The problem at this site on the Smr domain-containing protein from Thermodesulfobacteriota was to cover a hydrophobic strip between two helices while accommodating the acidic and basic side chains around it. The candidate was a 63-residue helical minibinder.

Target sequence: MIKHIMQSCQICGNDIDYKCSCCPYCGSDQKGAGHNQSKPPKRKFYQKTINLEQGLPTVQQALIRLEQEIKTACLEHIRVLTLIHGYGSTGKGGAIRLECRKTLEYLNSKGDVAEVIFGEDFNRRNRSVKHLLGRFPELSRHPHLNNSNKGISLVVLF

Starting binder: MKYNRNFKSKEEMIRFYERYMEFSYKLAIFFTEKSLEEGNFEGARKDIREFLEELEEFKELLQ

The two are predicted to dock like this:
Amino acid sequence: MIKHIMQSCQICGNDIDYKCSCCPYCGSDQKGAGHNQSKPPKRKFYQKTINLEQGLPTVQQALIRLEQEIKTACLEHIRVLTLIHGYGSTGKGGAIRLECRKTLEYLNSKGDVAEVIFGEDFNRRNRSVKHLLGRFPELSRHPHLNNSNKGISLVVLF
Amino acid sequence: MKYNRNFKSKEEMIRFYERYMEFSYKLAIFFTEKSLEEGNFEGARKDIREFLEELEEFKELLQ
Repeated sequence: MIKHIMQSCQICGNDIDYKCSCCPYCGSDQKGAGHNQSKPPKRKFYQKTINLEQGLPTVQQALIRLEQEIKTACLEHIRVLTLIHGYGSTGKGGAIRLECRKTLEYLNSKGDVAEVIFGEDFNRRNRSVKHLLGRFPELSRHPHLNNSNKGISLVVLF
Repeated sequence: MKYNRNFKSKEEMIRFYERYMEFSYKLAIFFTEKSLEEGNFEGARKDIREFLEELEEFKELLQ
């Protein structure tokens, strides 16, 4: 017998208890759509991690992937996107970090994303991080929290 | 396009995709401008084409 199966909310995509008739995150009714016990728990589906350096791309290729992944994350209702861009172990890694962060800062300044947190600022002393952890408690288990990891950036999506 | 969610109603689905299209439009503008500033004309054309393809899909959804 399967005993603790999570399901995805039919409206917002968050993991919820399969017994829930009302999503605790968005308030939507699950009754008319039924519930699905198809898989082991989907944890952290509002989070996604993308390695922009995978495959040793050019900076241009990495930025194309960055755009695609941001759009896909919005479509999947991902709220927190962790981008691995490195910090200079190779010449290309340093350039990817630079251009990725410039792009994220621009999007943030225009209000196109809710927040950008650089990995070295991703710690509990940061007020923005405290607020983020209050909204998304599962982020307290993020592998890079308090690690001052210069090779990542976090993007909070609307 | 395929998504990992079901909507409660067609109205809710349309509202979601309207917001997504607004966001996708802003991204398309940003990356197109960045590509043009760098002389990457193929990248700029690709960004515009991809947005237009998404727009056609959205228009079909409204049918």

The binder's first helix lay across the target's I70, C74, L75 and L107, presenting mostly aromatic side chains. At the margins, binder K26, K34 and E54 formed salt bridges with target D112, E99 and K71, respectively. All structures and binding effects here were computed, not measured, and are at best informed estimates.

## Positions 12, 22 and 26

The E12→D, E22→K, K26→R mutant was predicted to bind more avidly than the starting design. Arginine kept the salt bridge to target D112 and also lay against target K110, despite their shared charge. Positions 12 and 22 made no steady contact before or after, so arginine's longer reach was a plausible cause, though the binder also shifted. All three mutations were carried forward.

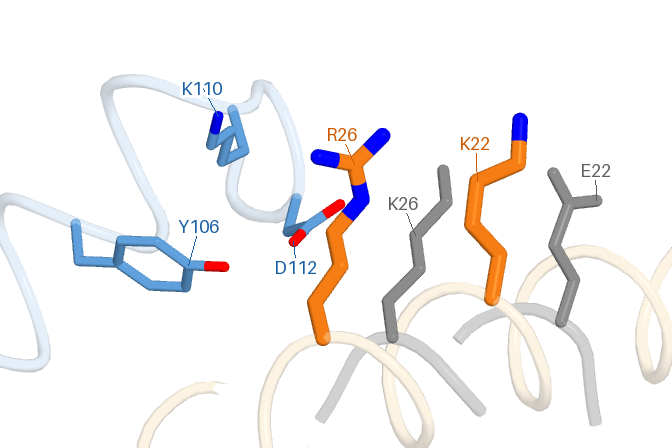
K26→R and E22→K near target Y106, K110 and D112, with old side chains gray, new ones orange and target residues blue. These views use one predicted model apiece and draw its polar contacts as dashes; the description keeps to bonds found in a majority of the models.

## Positions 7 and 23

Scoring placed F7→Y with F23→I above the best design so far. Tyrosine reached target H77, with which phenylalanine had made no steady contact. F23 had spread over target I70, K71, C74, L107 and D112, whereas isoleucine rested on I70. The smaller side chain may have let the helix reseat, since binder R19, S24 and R26 now met target C74, K71 and Y106, respectively. Both mutations were kept.

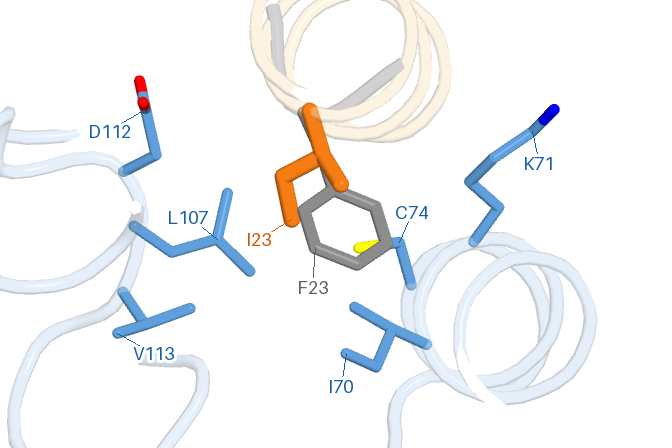
F23→I among target I70, K71, C74 and L107, with the old binder superposed on the new pose.

## Positions 16, 30, 43 and 47

With F16→A, F30→L, G43→K and D47→I, predicted affinity increased. Position 16 traded target H77 and F158 for L75, and leucine 30 kept target Y106 but gave up T103. Lysine 43 only grazed target Q60, and position 47 remained free. Removing two rings perhaps improved the fit, as binder Y7 gained a hydrogen bond to the backbone of target L75. The four were retained together, their contributions unresolved.

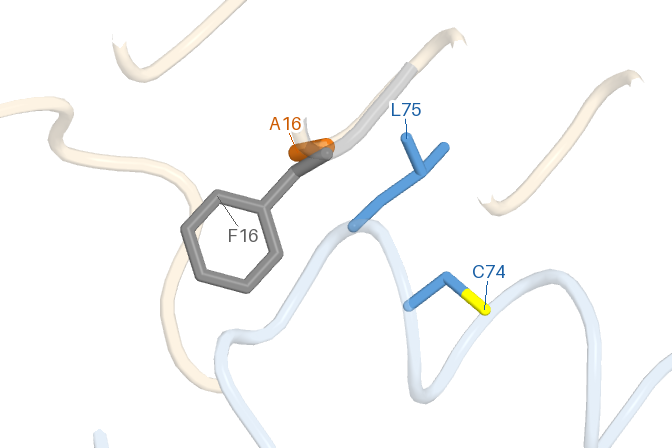
F16→A beside target C74 and L75, with the old binder superposed.

## Positions 5, 15 and 37

Scoring R5→I, R15→E and E37→K suggested essentially unchanged binding. Isoleucine kept arginine's contact with target L75 and added E76, while both charge reversals lay away from the interface. None was adopted.

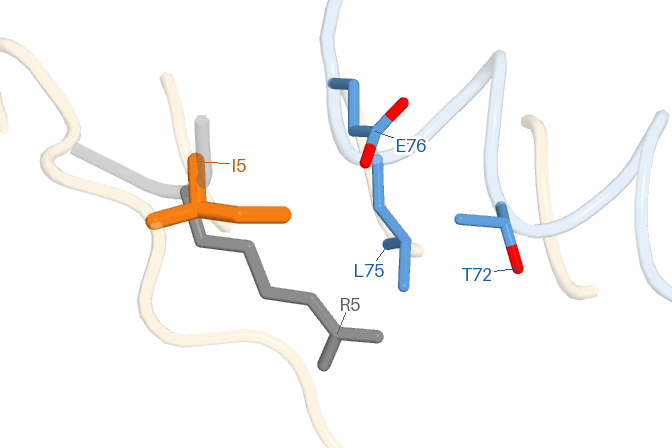
R5→I near target T72, L75 and E76.

## Positions 8 and 20

The K8→D, Y20→M form was expected to grip about as tightly as the best design so far. Methionine covered target K71 and L75, as tyrosine had. Binder D8 and D12 gained salt bridges to target R43 without evident benefit, perhaps because exposed ion pairs compete with water. The mutant was set aside.

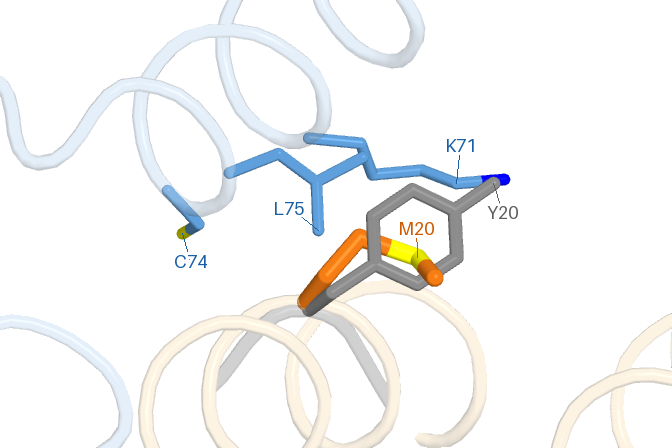
Y20→M against target K71, C74 and L75.

## Positions 5 and 20

Introducing R5→I with Y20→M left predicted affinity about the same, and neither was kept. Isoleucine again added target E76 to its L75 contact, and methionine again replaced the ring against target K71 and L75. Position 20 apparently needed no aromatic group to cover that surface.

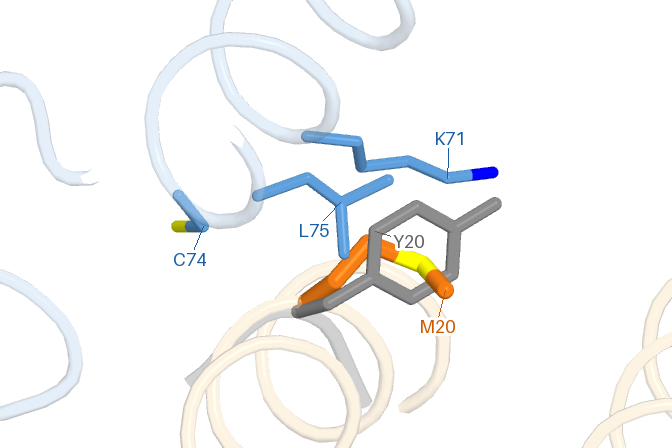
Y20→M beside target K71, C74 and L75.

## Positions 1, 19 and 31

The M1→N, R19→Y, F31→K mutant was predicted to bind much like the best design so far, which stood. Tyrosine kept arginine's contacts with target C74 and F158, added L157, and hydrogen-bonded to the backbone of D112 and F158. Lysine 31 turned a glancing contact with target E67 into a salt bridge. Position 1 lost its faint touch on target E76, and binder I23 left target L107, which may have offset the gains.

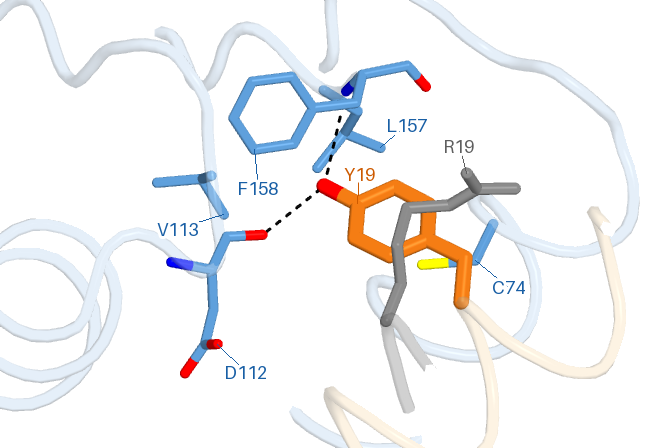
R19→Y among target C74, D112, L157 and F158.

## Positions 7 and 12

Scoring put the double reversion Y7→F, D12→E level with the best design so far, and it was not kept. Phenylalanine lost the hydrogen bond to the backbone of target L75 but lay against L75 and H77, while either acid at position 12 merely brushed H77. In this setting the hydroxyl seemed dispensable.

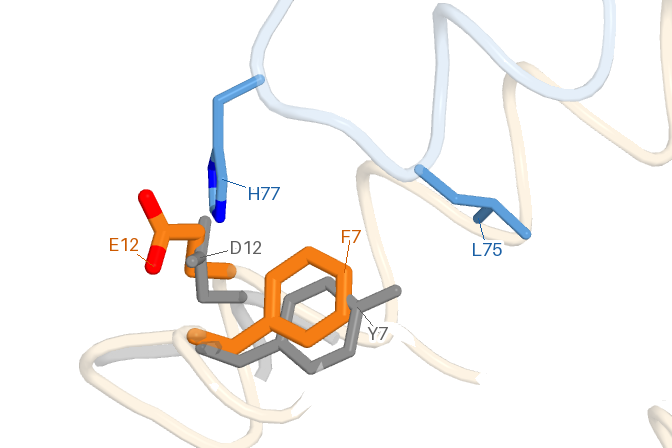
Y7→F and D12→E near target L75 and H77.

## Positions 3, 16, 26 and 30

For Y3→F, A16→F, R26→K and L30→F, predicted affinity fell sharply. Lysine kept target K110 and the D112 salt bridge but lost arginine's contacts with Y106 and L107. F16 moved from target L75 to H77, F30 regained target T103, and position 3 lost a faint contact with target E76. The shorter reach at 26 and the restored bulk could both have impaired the fit. The mutant was discarded.

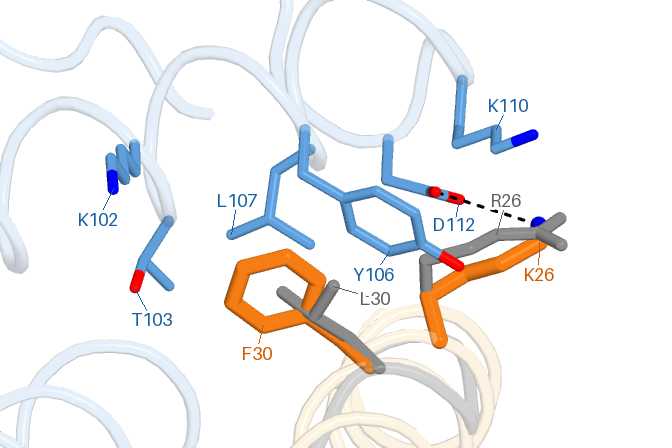
R26→K and L30→F near target T103, Y106, K110 and D112, with the old binder superposed.

## Positions 17 and 31

Scoring Y17→F with F31→W suggested poorer binding, so both were dropped. Position 17 still touched target L75. Where F31 had only skimmed target E67 and T103, tryptophan hydrogen-bonded to the former and rested on the latter. However, the binder moved and its A16 lost target L75. The large indole may have displaced the helix, but the missing hydroxyl at 17 could not be excluded.

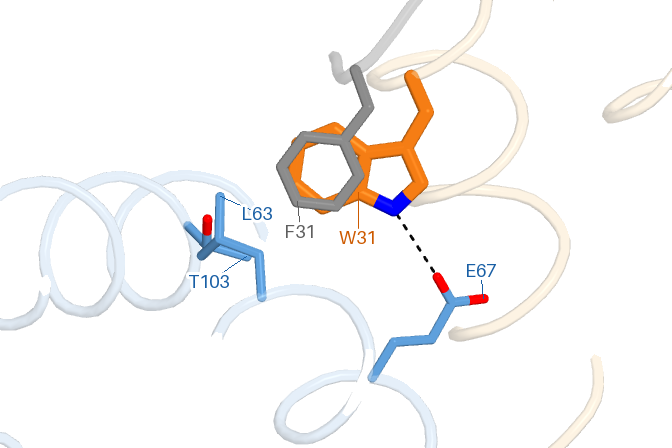
F31→W near target L63, E67 and T103.

## Positions 5 and 22

The R5→V, K22→R form was modelled as gripping about as tightly as the best design so far, and was not adopted. Valine exchanged target L75 for E76. Arginine 22, like lysine, only skirted target G111 and D112, apparently too peripheral to matter.

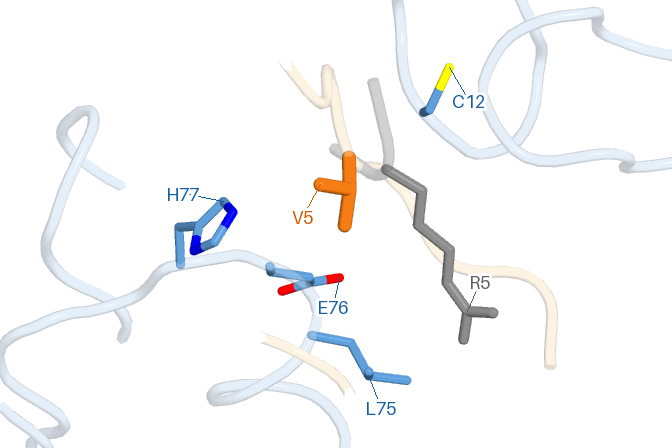
R5→V near target L75, E76 and H77, with the old binder superposed.

## Positions 4 and 5

Introducing N4→H and R5→S maintained predicted affinity, and neither was retained. Histidine left asparagine's site on target F45 and E76 for faint contacts with target D15 and Y25. Serine replaced packing against target L75 with a hydrogen bond to its backbone, suggesting an adaptable binder loop.

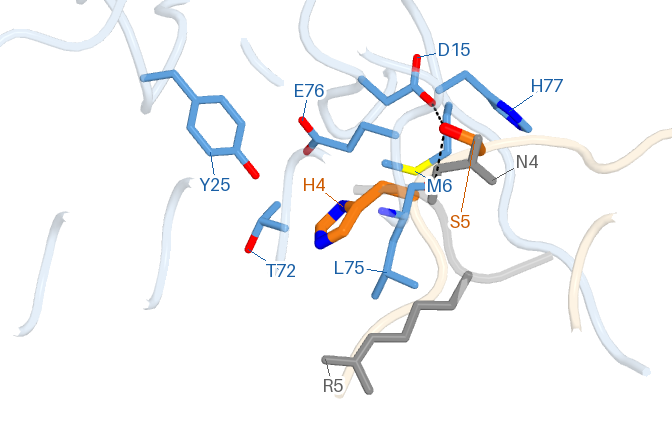
N4→H and R5→S near target D15, Y25, L75 and E76.

## Positions 24 and 26

The S24→D, R26→E mutant was predicted to bind far less avidly and was discarded. Glutamate hydrogen-bonded to target Y106 but lost L107 and put a negative charge beside D112, arginine's former partner. Aspartate turned serine's contact with target K71 into a salt bridge, yet sat near target E67. Repulsion at either or both positions probably outweighed the new bonds.

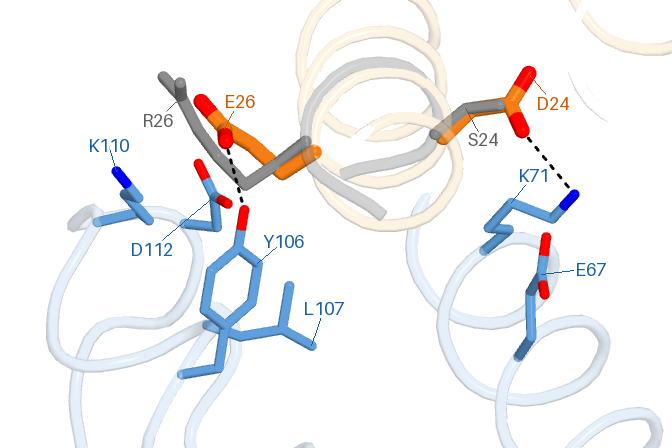
S24→D and R26→E near target E67, K71, Y106 and D112, with the old binder superposed.

## Positions 3, 4 and 20

Scoring placed Y3→E, N4→D and Y20→M level with the best design so far, which stayed. The acids gave up the loop's contacts from these positions to target F45 and E76, while methionine preserved those with target K71 and L75. The lost contacts seemed to be worth little.

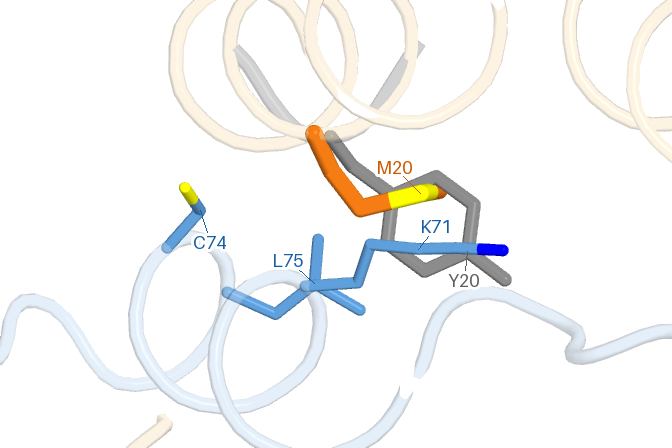
Y20→M near target K71, C74 and L75, with the old binder superposed.

## Positions 3 and 4

With Y3→R and N4→Q, predicted affinity was again maintained, and the mutations were not kept. Position 3 no longer brushed target E76, and position 4 left target F45 and E76. Even a positive charge found no steady partner here.

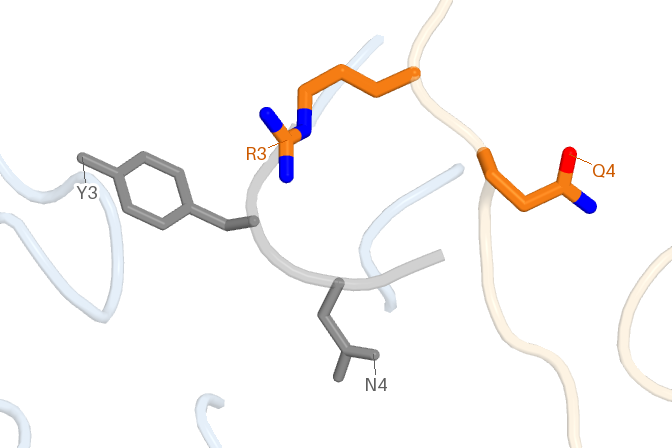
Y3→R and N4→Q, with the old binder superposed and no target residue close enough to draw.

## Positions 19 and 23

Scoring R19→F with I23→H suggested much poorer binding, and the mutant was rejected. R19 had lain against target C74 and F158, and I23 against target I70, K71, L107 and D112. The new complex could not be modelled reliably, so no contacts explained the loss. Since tyrosine had been tolerated at 19, a polar histidine on the hydrophobic strip was the likelier, though unproven, cause.

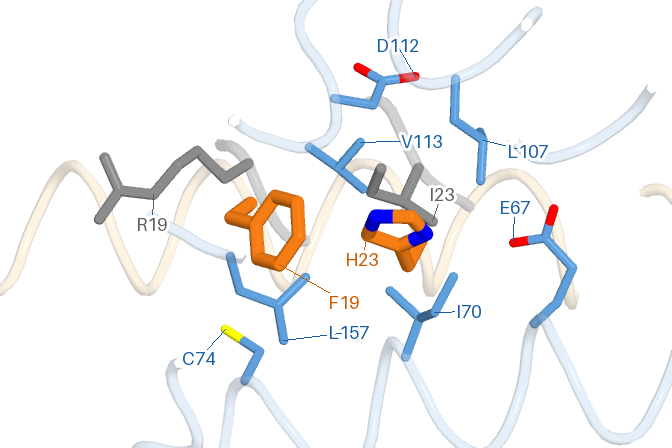
R19→F and I23→H near target I70, C74, L107 and D112.

## What the target wanted

The best design overall was the third mutant, carrying F7→Y, E12→D, F16→A, E22→K, F23→I, K26→R, F30→L, G43→K and D47→I. It had a confidently modelled interface and was predicted to bind far better than the starting design.

Final binder: MKYNRNYKSKEDMIRAYERYMKISYRLAILFTEKSLEEGNFEKARKIIREFLEELEEFKELLQ

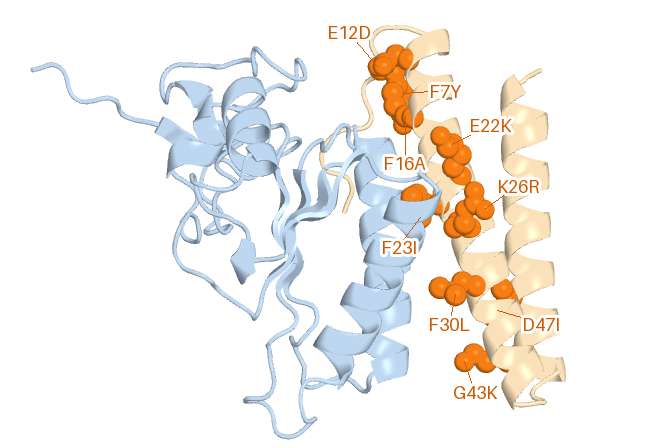
The final complex, with the target pale blue, the binder pale orange and side chains that differ from the start as orange spheres.

The predictions favored compact nonpolar side chains along the binder's first helix: alanine at 16 against target L75, isoleucine at 23 against target I70 and L107, and leucine at 30 against target Y106. They also favored arginine at 26, lying along target Y106 and L107 and pairing with D112. Because mutations came in groups, these individual preferences remained inferences.

Binder position 20 covered target K71 and L75 with either tyrosine or methionine, position 7 met target H77 with tyrosine or phenylalanine, and position 19 accepted arginine or tyrosine. Binder Y17, L27, K34 and E54 contributed contacts, but only Y17 was ever varied. Positions 3 to 5 tolerated diverse side chains.

The predictions argued against acids at binder positions 24 and 26, histidine at 23, restoring phenylalanine at 16 and 30 alongside lysine at 26, and tryptophan at 31 alongside phenylalanine at 17. Extra polar bonds at the rim brought no evident gain, so the fit over the hydrophobic strip appeared to matter more.